# Minibinder design against a bacterial BON domain-containing protein

Target sequence: MSQASARDHDRPRWYEIRVQGHLDPRWAPWFDGLSLTRDSDGTTTIHGLVPDQAALHGVLQRVRDVGLPLLAVARVEPDPPDGPTTDPR

Starting binder: SEEVRWQISELAANLVAEVAEGDLSEKEMKKLLRKFLKEARKMGLSPLEFVRQAKRLARPFLRHMKGRISSKTRKRVEGFISILEEVEKELEAQ

Here is the predicted structure of the unmutated complex.
Amino acid sequence: MSQASARDHDRPRWYEIRVQGHLDPRWAPWFDGLSLTRDSDGTTTIHGLVPDQAALHGVLQRVRDVGLPLLAVARVEPDPPDGPTTDPR
Amino acid sequence: SEEVRWQISELAANLVAEVAEGDLSEKEMKKLLRKFLKEARKMGLSPLEFVRQAKRLARPFLRHMKGRISSKTRKRVEGFISILEEVEKELEAQ
């Protein structure tokens, strides 16, 4: 009962979730502390580390509850460490 | 009209945030709602759909923010839902 499949226990991943419209940063706790960035194009990006698929679906449900159109959901590869310090010369 | 729909949601989210963050009396909440209704009308948005969306957002706000807001804030938002219900009935009667 406690185990659906090994794949359902993915590691935490970084997500960017874009919605139409502006959301006041005061809404961050509604999204379990994910960061909200208001973009100049009239959209809001909700982003940060999401522990598992269930948490991701919870965030998407909260977007649905706010009623703003969902524009994109993307899993973002972690930024690489600052690039090699070697000079390409 | 789909773009009008999300504008209603954006306005409703702003209203709920103001109520949740403000130290507002019942009279002040009614005045705030009237201001937002006037704004909705100026934008060509349905006042009834706006009030319904604000109500639809405020209820799950209370459920999901349990433990993250004070009891004072919770009671204020509960009172605001009652105000929204009264205004909804008035608008439906028009």
């Amino acid at each position: 009962m406690s185990q659906a499949s090994a794949r359902d226990h993915d590691r935490p991943r970084w997500y960017e979730i874009r919605v139409q419209g502006h959301l006041d940063p005061r809404w961050a706790p509604w999204f379990d502390g994910l960061s909200l960035t208001r973009d100049s194009d009239g959209t809001t990006t909700i982003h940060g580390l999401v522990p598992d698929q269930a948490a991701l679906h919870g965030v998407l449900q909260r977007v649905r509850d706010v009623g703003l159109p969902l524009l994109a959901v993307a899993r973002v590869e972690p930024d690489p460490p600052d690039g090699p310090t070697t000079d390409p010369r | 009209s789909e773009e009008v729909r999300w504008q209603i949601s954006e306005l409703a989210a702003n209203l709920v945030a103001e109520v949740a963050e403000g130290d507002l009396s019942e009279k002040e909440m009614k005045k705030l709602l009237r201001k937002f209704l006037k704004e909705a009308r100026k934008m060509g948005l349905s006042p009834l759909e706006f009030v319904r969306q604000a109500k639809r957002l405020a209820r799950p706000f209370l459920r999901h923010m349990k433990g993250r807001i004070s009891s004072k804030t919770r009671k204020r938002v509960e009172g605001f839902i009652s105000i929204l219900e009264e205004v909804e009935k008035e608008l439906e009667a028009q």

All structures and effects on binding here were computed predictions, not measurements.

## Helix 1 and its partners on helix 3

The first design changed binder alanine 17 to valine, glutamate 18 to arginine and glutamine 53 to isoleucine. Ala17 grazed the target's Arg26 and Trp27, Glu18 grazed Arg26, and Gln53 hydrogen-bonded to the Val66 backbone. With these changes, predicted binding came out about equal to the starting binder, which remained the reference. Val17 packed against target Asp24, Arg26 and Trp27, but Arg18 sat near the like-charged Arg26 and Ile53 made no lasting contact. Gains and losses may have cancelled.

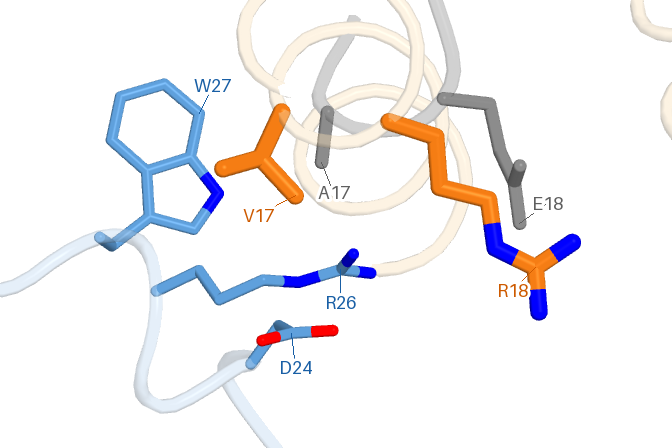
Alanine 17 to valine and glutamate 18 to arginine by target Asp24, Arg26 and Trp27, with old side chains gray, new ones orange and the target blue. Each close-up shows one of several predicted models, with close polar atoms joined by dashes; a bond that most other predictions lack is treated as absent in the text.

Next came tryptophan 6 to histidine, glutamate 18 to methionine and arginine 68 to tryptophan. Trp6 lay against the target's Gln20, Gly21, Leu68 and Pro69, while Glu18 grazed Arg26. The binder's loop residue Arg68 bonded to the target's Pro29 backbone and formed a salt bridge with Asp32. The substitutions greatly reduced predicted affinity and were dropped. The model could not place the binder confidently; losing both a broad ring and a salt bridge may have been responsible.

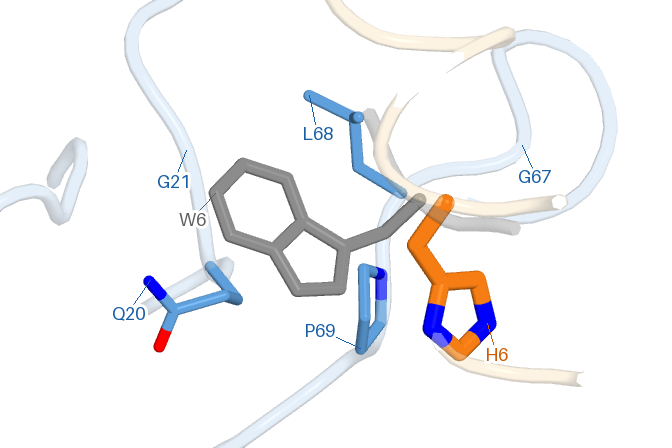
Tryptophan 6 to histidine by target Gln20, Gly21, Leu68 and Pro69.

Another design changed glutamate 10 to aspartate, alanine 13 to methionine and glutamate 21 to methionine. The original residues respectively hydrogen-bonded to the target's His22 backbone, packed against Trp27 and touched Arg26. Here the changes lowered predicted binding and were discarded. No reliable pose emerged, though the shorter aspartate might have fallen short of its backbone partner.

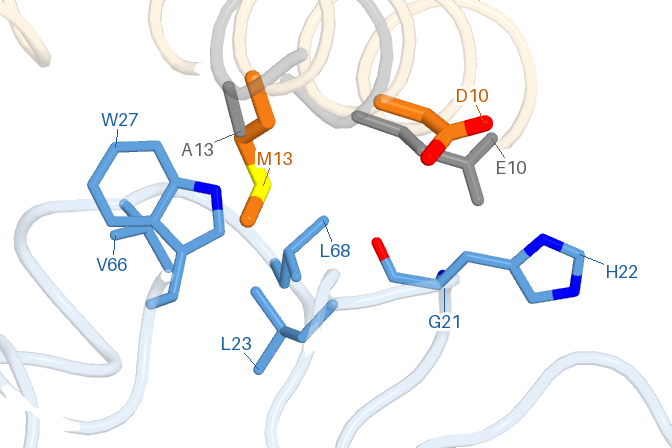
Alanine 13 to methionine and glutamate 10 to aspartate by target His22, Trp27 and Val66.

## The face against target Trp27 and Trp30

Glutamate 18 to arginine was then combined with leucine 57 to serine and arginine 68 to leucine. Binder Leu57 rested on the target's Trp27, Trp30 and Val66, while Glu18 grazed Arg26 and Arg68 held Pro29 and Asp32. All told, the variant was predicted to bind far more weakly and was set aside. Its placement was uncertain. Arg18 had been tolerated earlier, so suspicion fell on the lost hydrophobic packing and salt bridge.

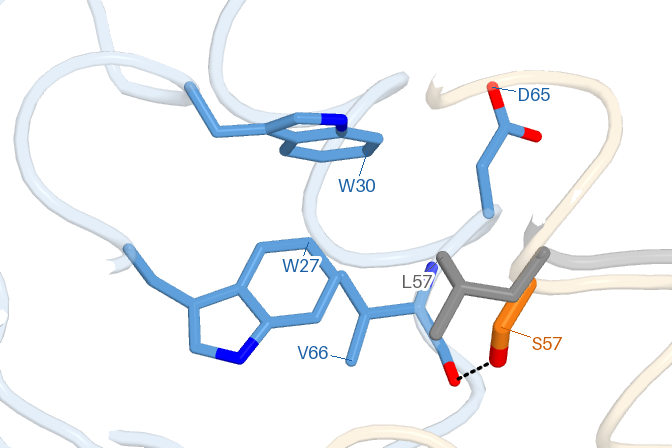
Leucine 57 to serine by target Trp27, Trp30 and Val66.

The following design changed alanine 13 to arginine, glutamine 53 to phenylalanine and phenylalanine 61 to histidine. Ala13 touched the target's Trp27, Gln53 bonded to Val66, and Phe61 packed against Trp27 and Trp30. The modelled complex was likely much looser than with the reference, which stayed. No dependable pose was found. A smaller, more polar ring may have suited the tryptophans poorly, but no change was isolated.

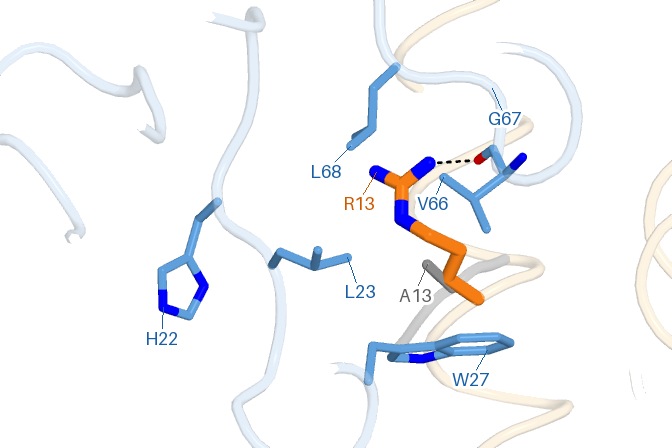
Alanine 13 to arginine by target His22, Trp27 and Val66.

Proline 60 to serine was tested alone. The proline sat within binder helix 3, against the target's Trp30. With serine, predicted binding came out far stronger, and this design became the reference. Ser60 only brushed target Trp30 and Asp65, while binder Ala17 gained packing against Trp27. Proline lacks the backbone NH that helices use for hydrogen bonding, so removing it probably let the helix settle.

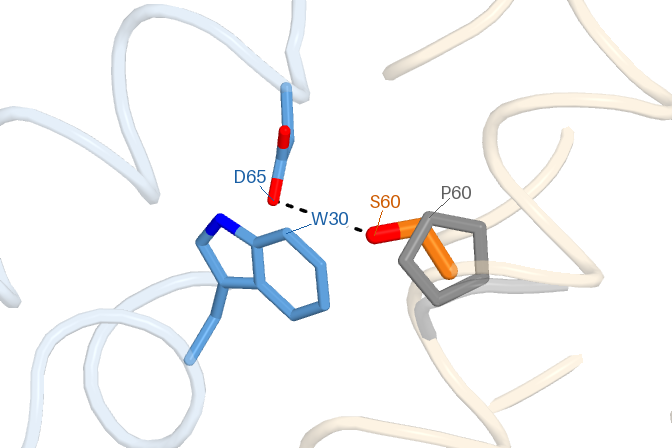
Proline 60 to serine by target Trp30 and Asp65.

## Backbone contacts along the target's loops

The next design changed tryptophan 6 to arginine, alanine 13 to serine and asparagine 14 to aspartate. Trp6 covered the target's Gln20, Gly21, Leu68 and Pro69, and Asn14 skimmed His22 and Asp24. Ala13 met Trp27 through packing and a backbone hydrogen bond. The substitutions enhanced predicted affinity, and all were carried forward. Arg6 kept only target Gln20 and Pro69, and positions 13 and 14 retained their contacts. Binder Glu2 now reached Pro69, and Ser60 packed against Trp30 and Asp65. A small shift in seating may have helped, though no single change could be credited.

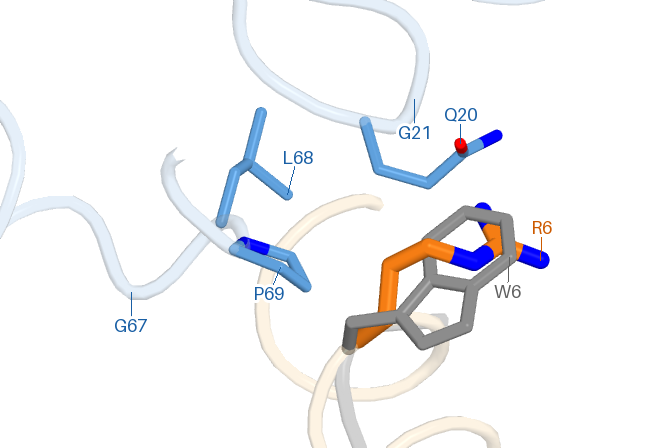
Tryptophan 6 to arginine by target Gln20, Gly21, Leu68 and Pro69.

Then came serine 9 to alanine, serine 60 to alanine and arginine 68 to lysine. Ser9 hydrogen-bonded to the target's Gly67 backbone, Ser60 touched Trp30 and bonded to Asp65, and Arg68 held Pro29 and Asp32. Here the changes kept predicted binding steady and were not adopted. The alanines still packed against target Gly67 and Asp65, and Lys68 preserved the salt bridge, suggesting that the lost hydrogen bonds were dispensable.

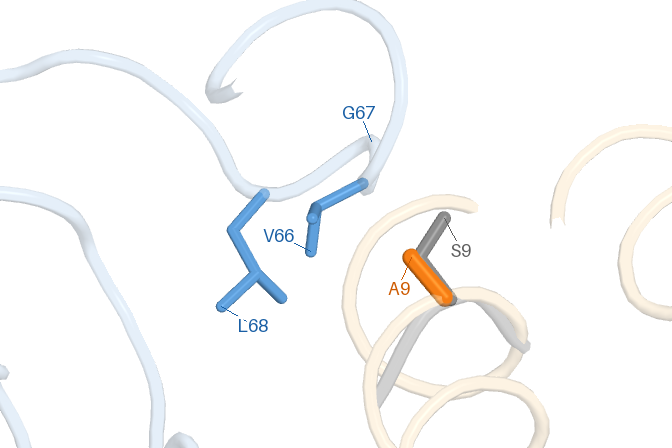
Serine 9 to alanine by target Val66, Gly67 and Leu68.

## Helix 3 and the rim beside target Arg26

Glutamine 53 to arginine replaced a binder side chain that bonded to the target's Val66 backbone. All told, the variant was predicted to bind no differently, and the reference stood. Arg53 bonded to the backbones of both Asp65 and Val66, perhaps offset by binder Ser60 leaving Trp30.

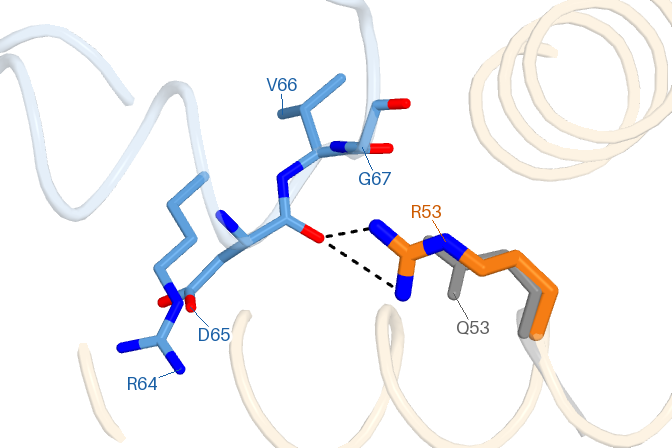
Glutamine 53 to arginine by target Asp65, Val66 and Gly67.

Glutamine 53 to arginine returned alongside glutamate 21 to asparagine and phenylalanine 61 to tyrosine. Gln53 bonded to the target's Val66, Glu21 touched Arg26, and Phe61 lay against both tryptophans. The modelled complex was likely tighter, and this design became the reference. Asn21 and Tyr61 kept their predecessors' partners, while Arg53 merely grazed target Gly67. Binder Ala17 gained Asp24 and Ser60 lost its packing. Since Arg53 alone had been neutral, the other changes or the combination probably mattered, but the contacts did not show how.

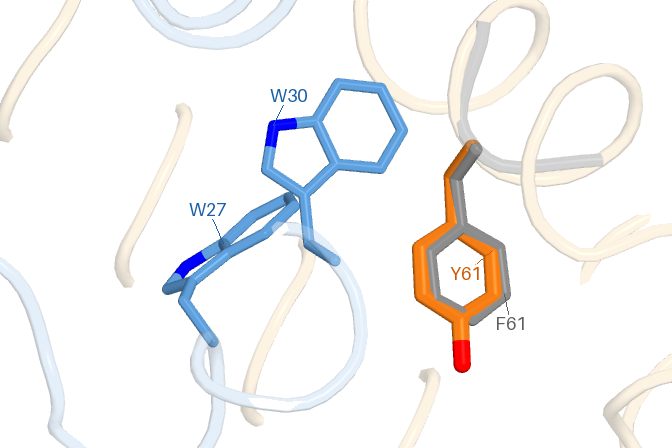
Phenylalanine 61 to tyrosine by target Trp27 and Trp30.

Another design changed alanine 17 to tyrosine, histidine 64 to isoleucine and methionine 65 to asparagine. Ala17 touched the target's Asp24 and Trp27, and Met65 covered Pro29 and Trp30. His64 packed against Trp30 and Arg62 and bonded to the Trp30 backbone. With these changes, predicted binding came out far weaker, so they were dropped. The pose was unresolved; crowding at 17 and poorer cover of Trp30 were both plausible causes.

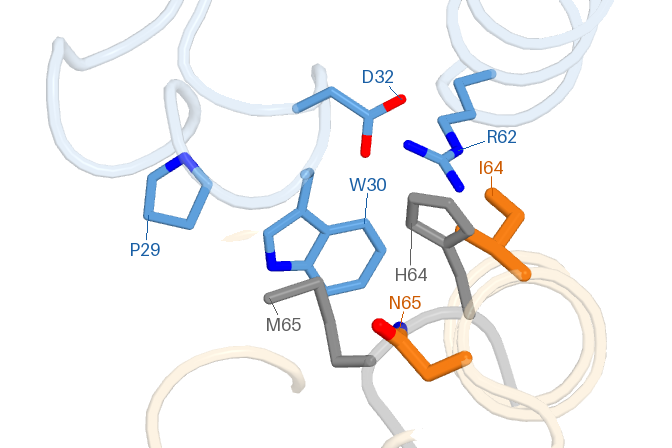
Histidine 64 to isoleucine and methionine 65 to asparagine by target Pro29, Trp30 and Arg62.

## The middle and end of helix 1

Glutamate 10 to alanine was combined with serine 13 to arginine and histidine 64 to serine. Glu10 touched the target's Gly21 and bonded to the His22 backbone, Ser13 met Trp27, and His64 held Trp30 and Arg62. The substitutions reduced predicted affinity and were not kept. Arg13 added contacts with target Val66 and Leu68, but Ala10 lost its hold and Ser64 lost the bond to Trp30. Binder positions 6, 9 and 17 also shed contacts, suggesting that helix 1 had shifted.

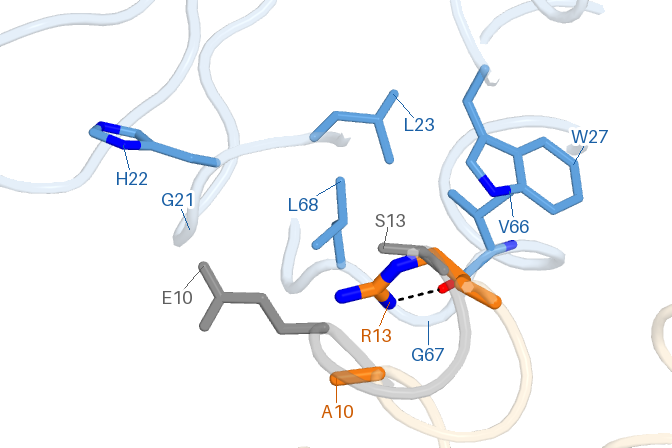
Serine 13 to arginine and glutamate 10 to alanine by target His22, Trp27, Val66 and Leu68.

Asparagine 21 to lysine altered a binder residue resting on the target's Arg26. Here the change lowered predicted binding, and asparagine stayed. Lys21 still touched Arg26, but binder Ala17 lost Asp24. A positive charge probably suited this arginine less well than the earlier acid or amide.

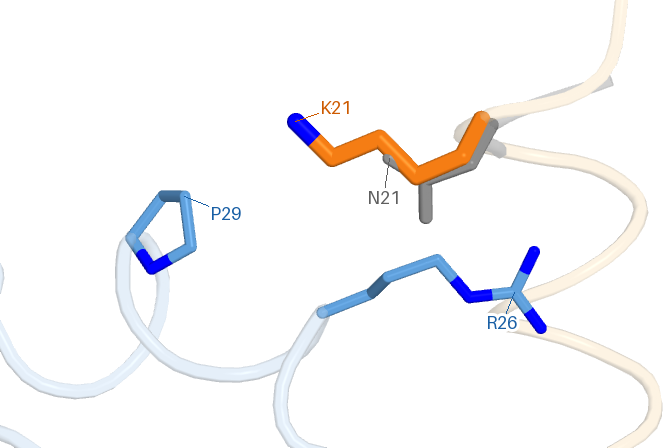
Asparagine 21 to lysine by target Arg26 and Pro29.

The following design changed glutamate 10 to arginine, alanine 17 to leucine and glutamate 18 to methionine. Glu10 held the target's Gly21 and His22, and Ala17 touched Asp24 and Trp27. Glu18, close to Asp24, now formed a salt bridge with Arg26. All told, the variant was predicted to bind much more weakly and was discarded. Arg10 touched His22 without the hydrogen bond, and Met18 made no stable contact. Leu17's added packing against Arg26 apparently could not compensate.

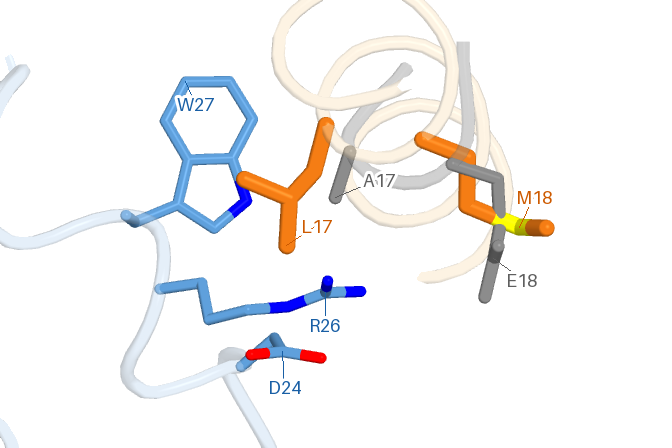
Alanine 17 to leucine and glutamate 18 to methionine by target Asp24, Arg26 and Trp27.

## The edges near target Asp65 and Asp32

Arginine 53 to glutamate reversed the charge of a binder residue that only skimmed the target's Gly67. The modelled complex was likely far looser, so arginine stayed. No trustworthy pose was obtained. Glutamine, isoleucine and arginine had all been tolerated here, so repulsion from nearby target Asp65 was a reasonable inference.

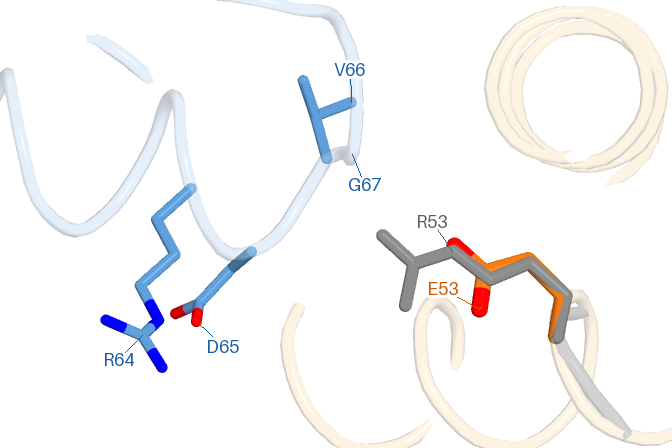
Arginine 53 to glutamate, laid onto the earlier design's pose, by target Arg64, Asp65, Val66 and Gly67.

Arginine 68 to lysine swapped the binder's salt-bridge partner for target Asp32. With lysine, predicted binding came out about equal to the reference, which was retained. The bridge persisted, suggesting that either positive side chain served.

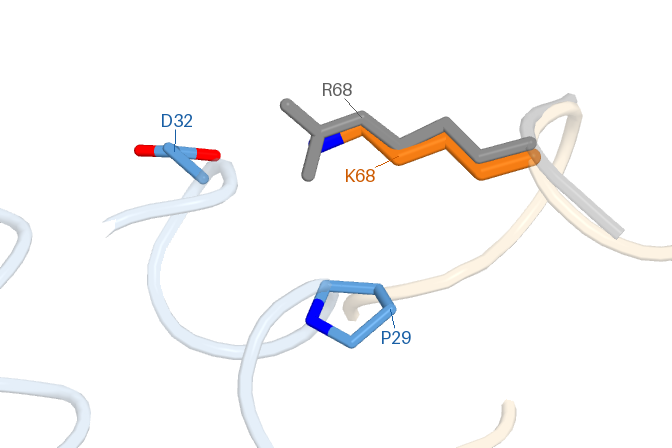
Arginine 68 to lysine by target Pro29 and Asp32.

## What the target favored

The best design carried Arg6, Ser13, Asp14, Asn21, Arg53, Ser60 and Tyr61. Its modelled interface was confident, and its predicted binding was far stronger than the starting binder's.

Final binder: SEEVRRQISELASDLVAEVANGDLSEKEMKKLLRKFLKEARKMGLSPLEFVRRAKRLARSYLRHMKGRISSKTRKRVEGFISILEEVEKELEAQ

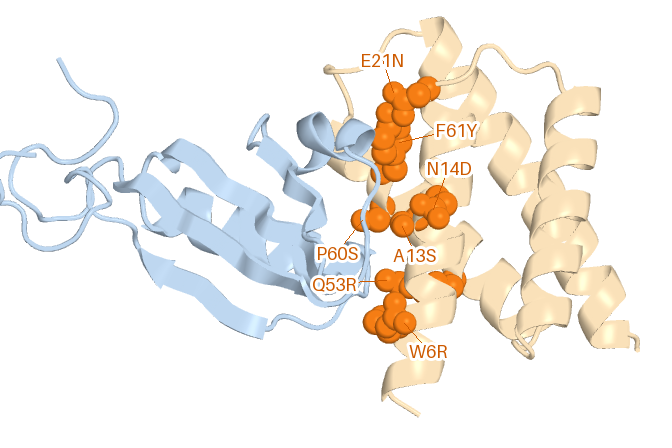
The final complex, with the target pale blue, the binder pale orange and changed side chains as orange spheres.

The predictions favored covering the target's Trp27 and Trp30 with hydrophobic or aromatic side chains: binder Val16, Leu57, Tyr61, His64 and Met65. Small residues at 13 and 17 sat well against Trp27, with valine also tolerated at 17. Position 60 favored serine over proline and also accepted alanine.

Around that core, the predictions favored binder Glu10 against the target's His22 backbone and a positive residue at 68 facing Asp32, while position 6 did not need an aromatic ring. The clearest things to avoid were proline at 60, glutamate at 53 and lysine at 21. Designs that replaced Glu10, removed the charge at 68 or put smaller polar residues against the tryptophans also had weaker predicted binding, although those changes were only tested in combination.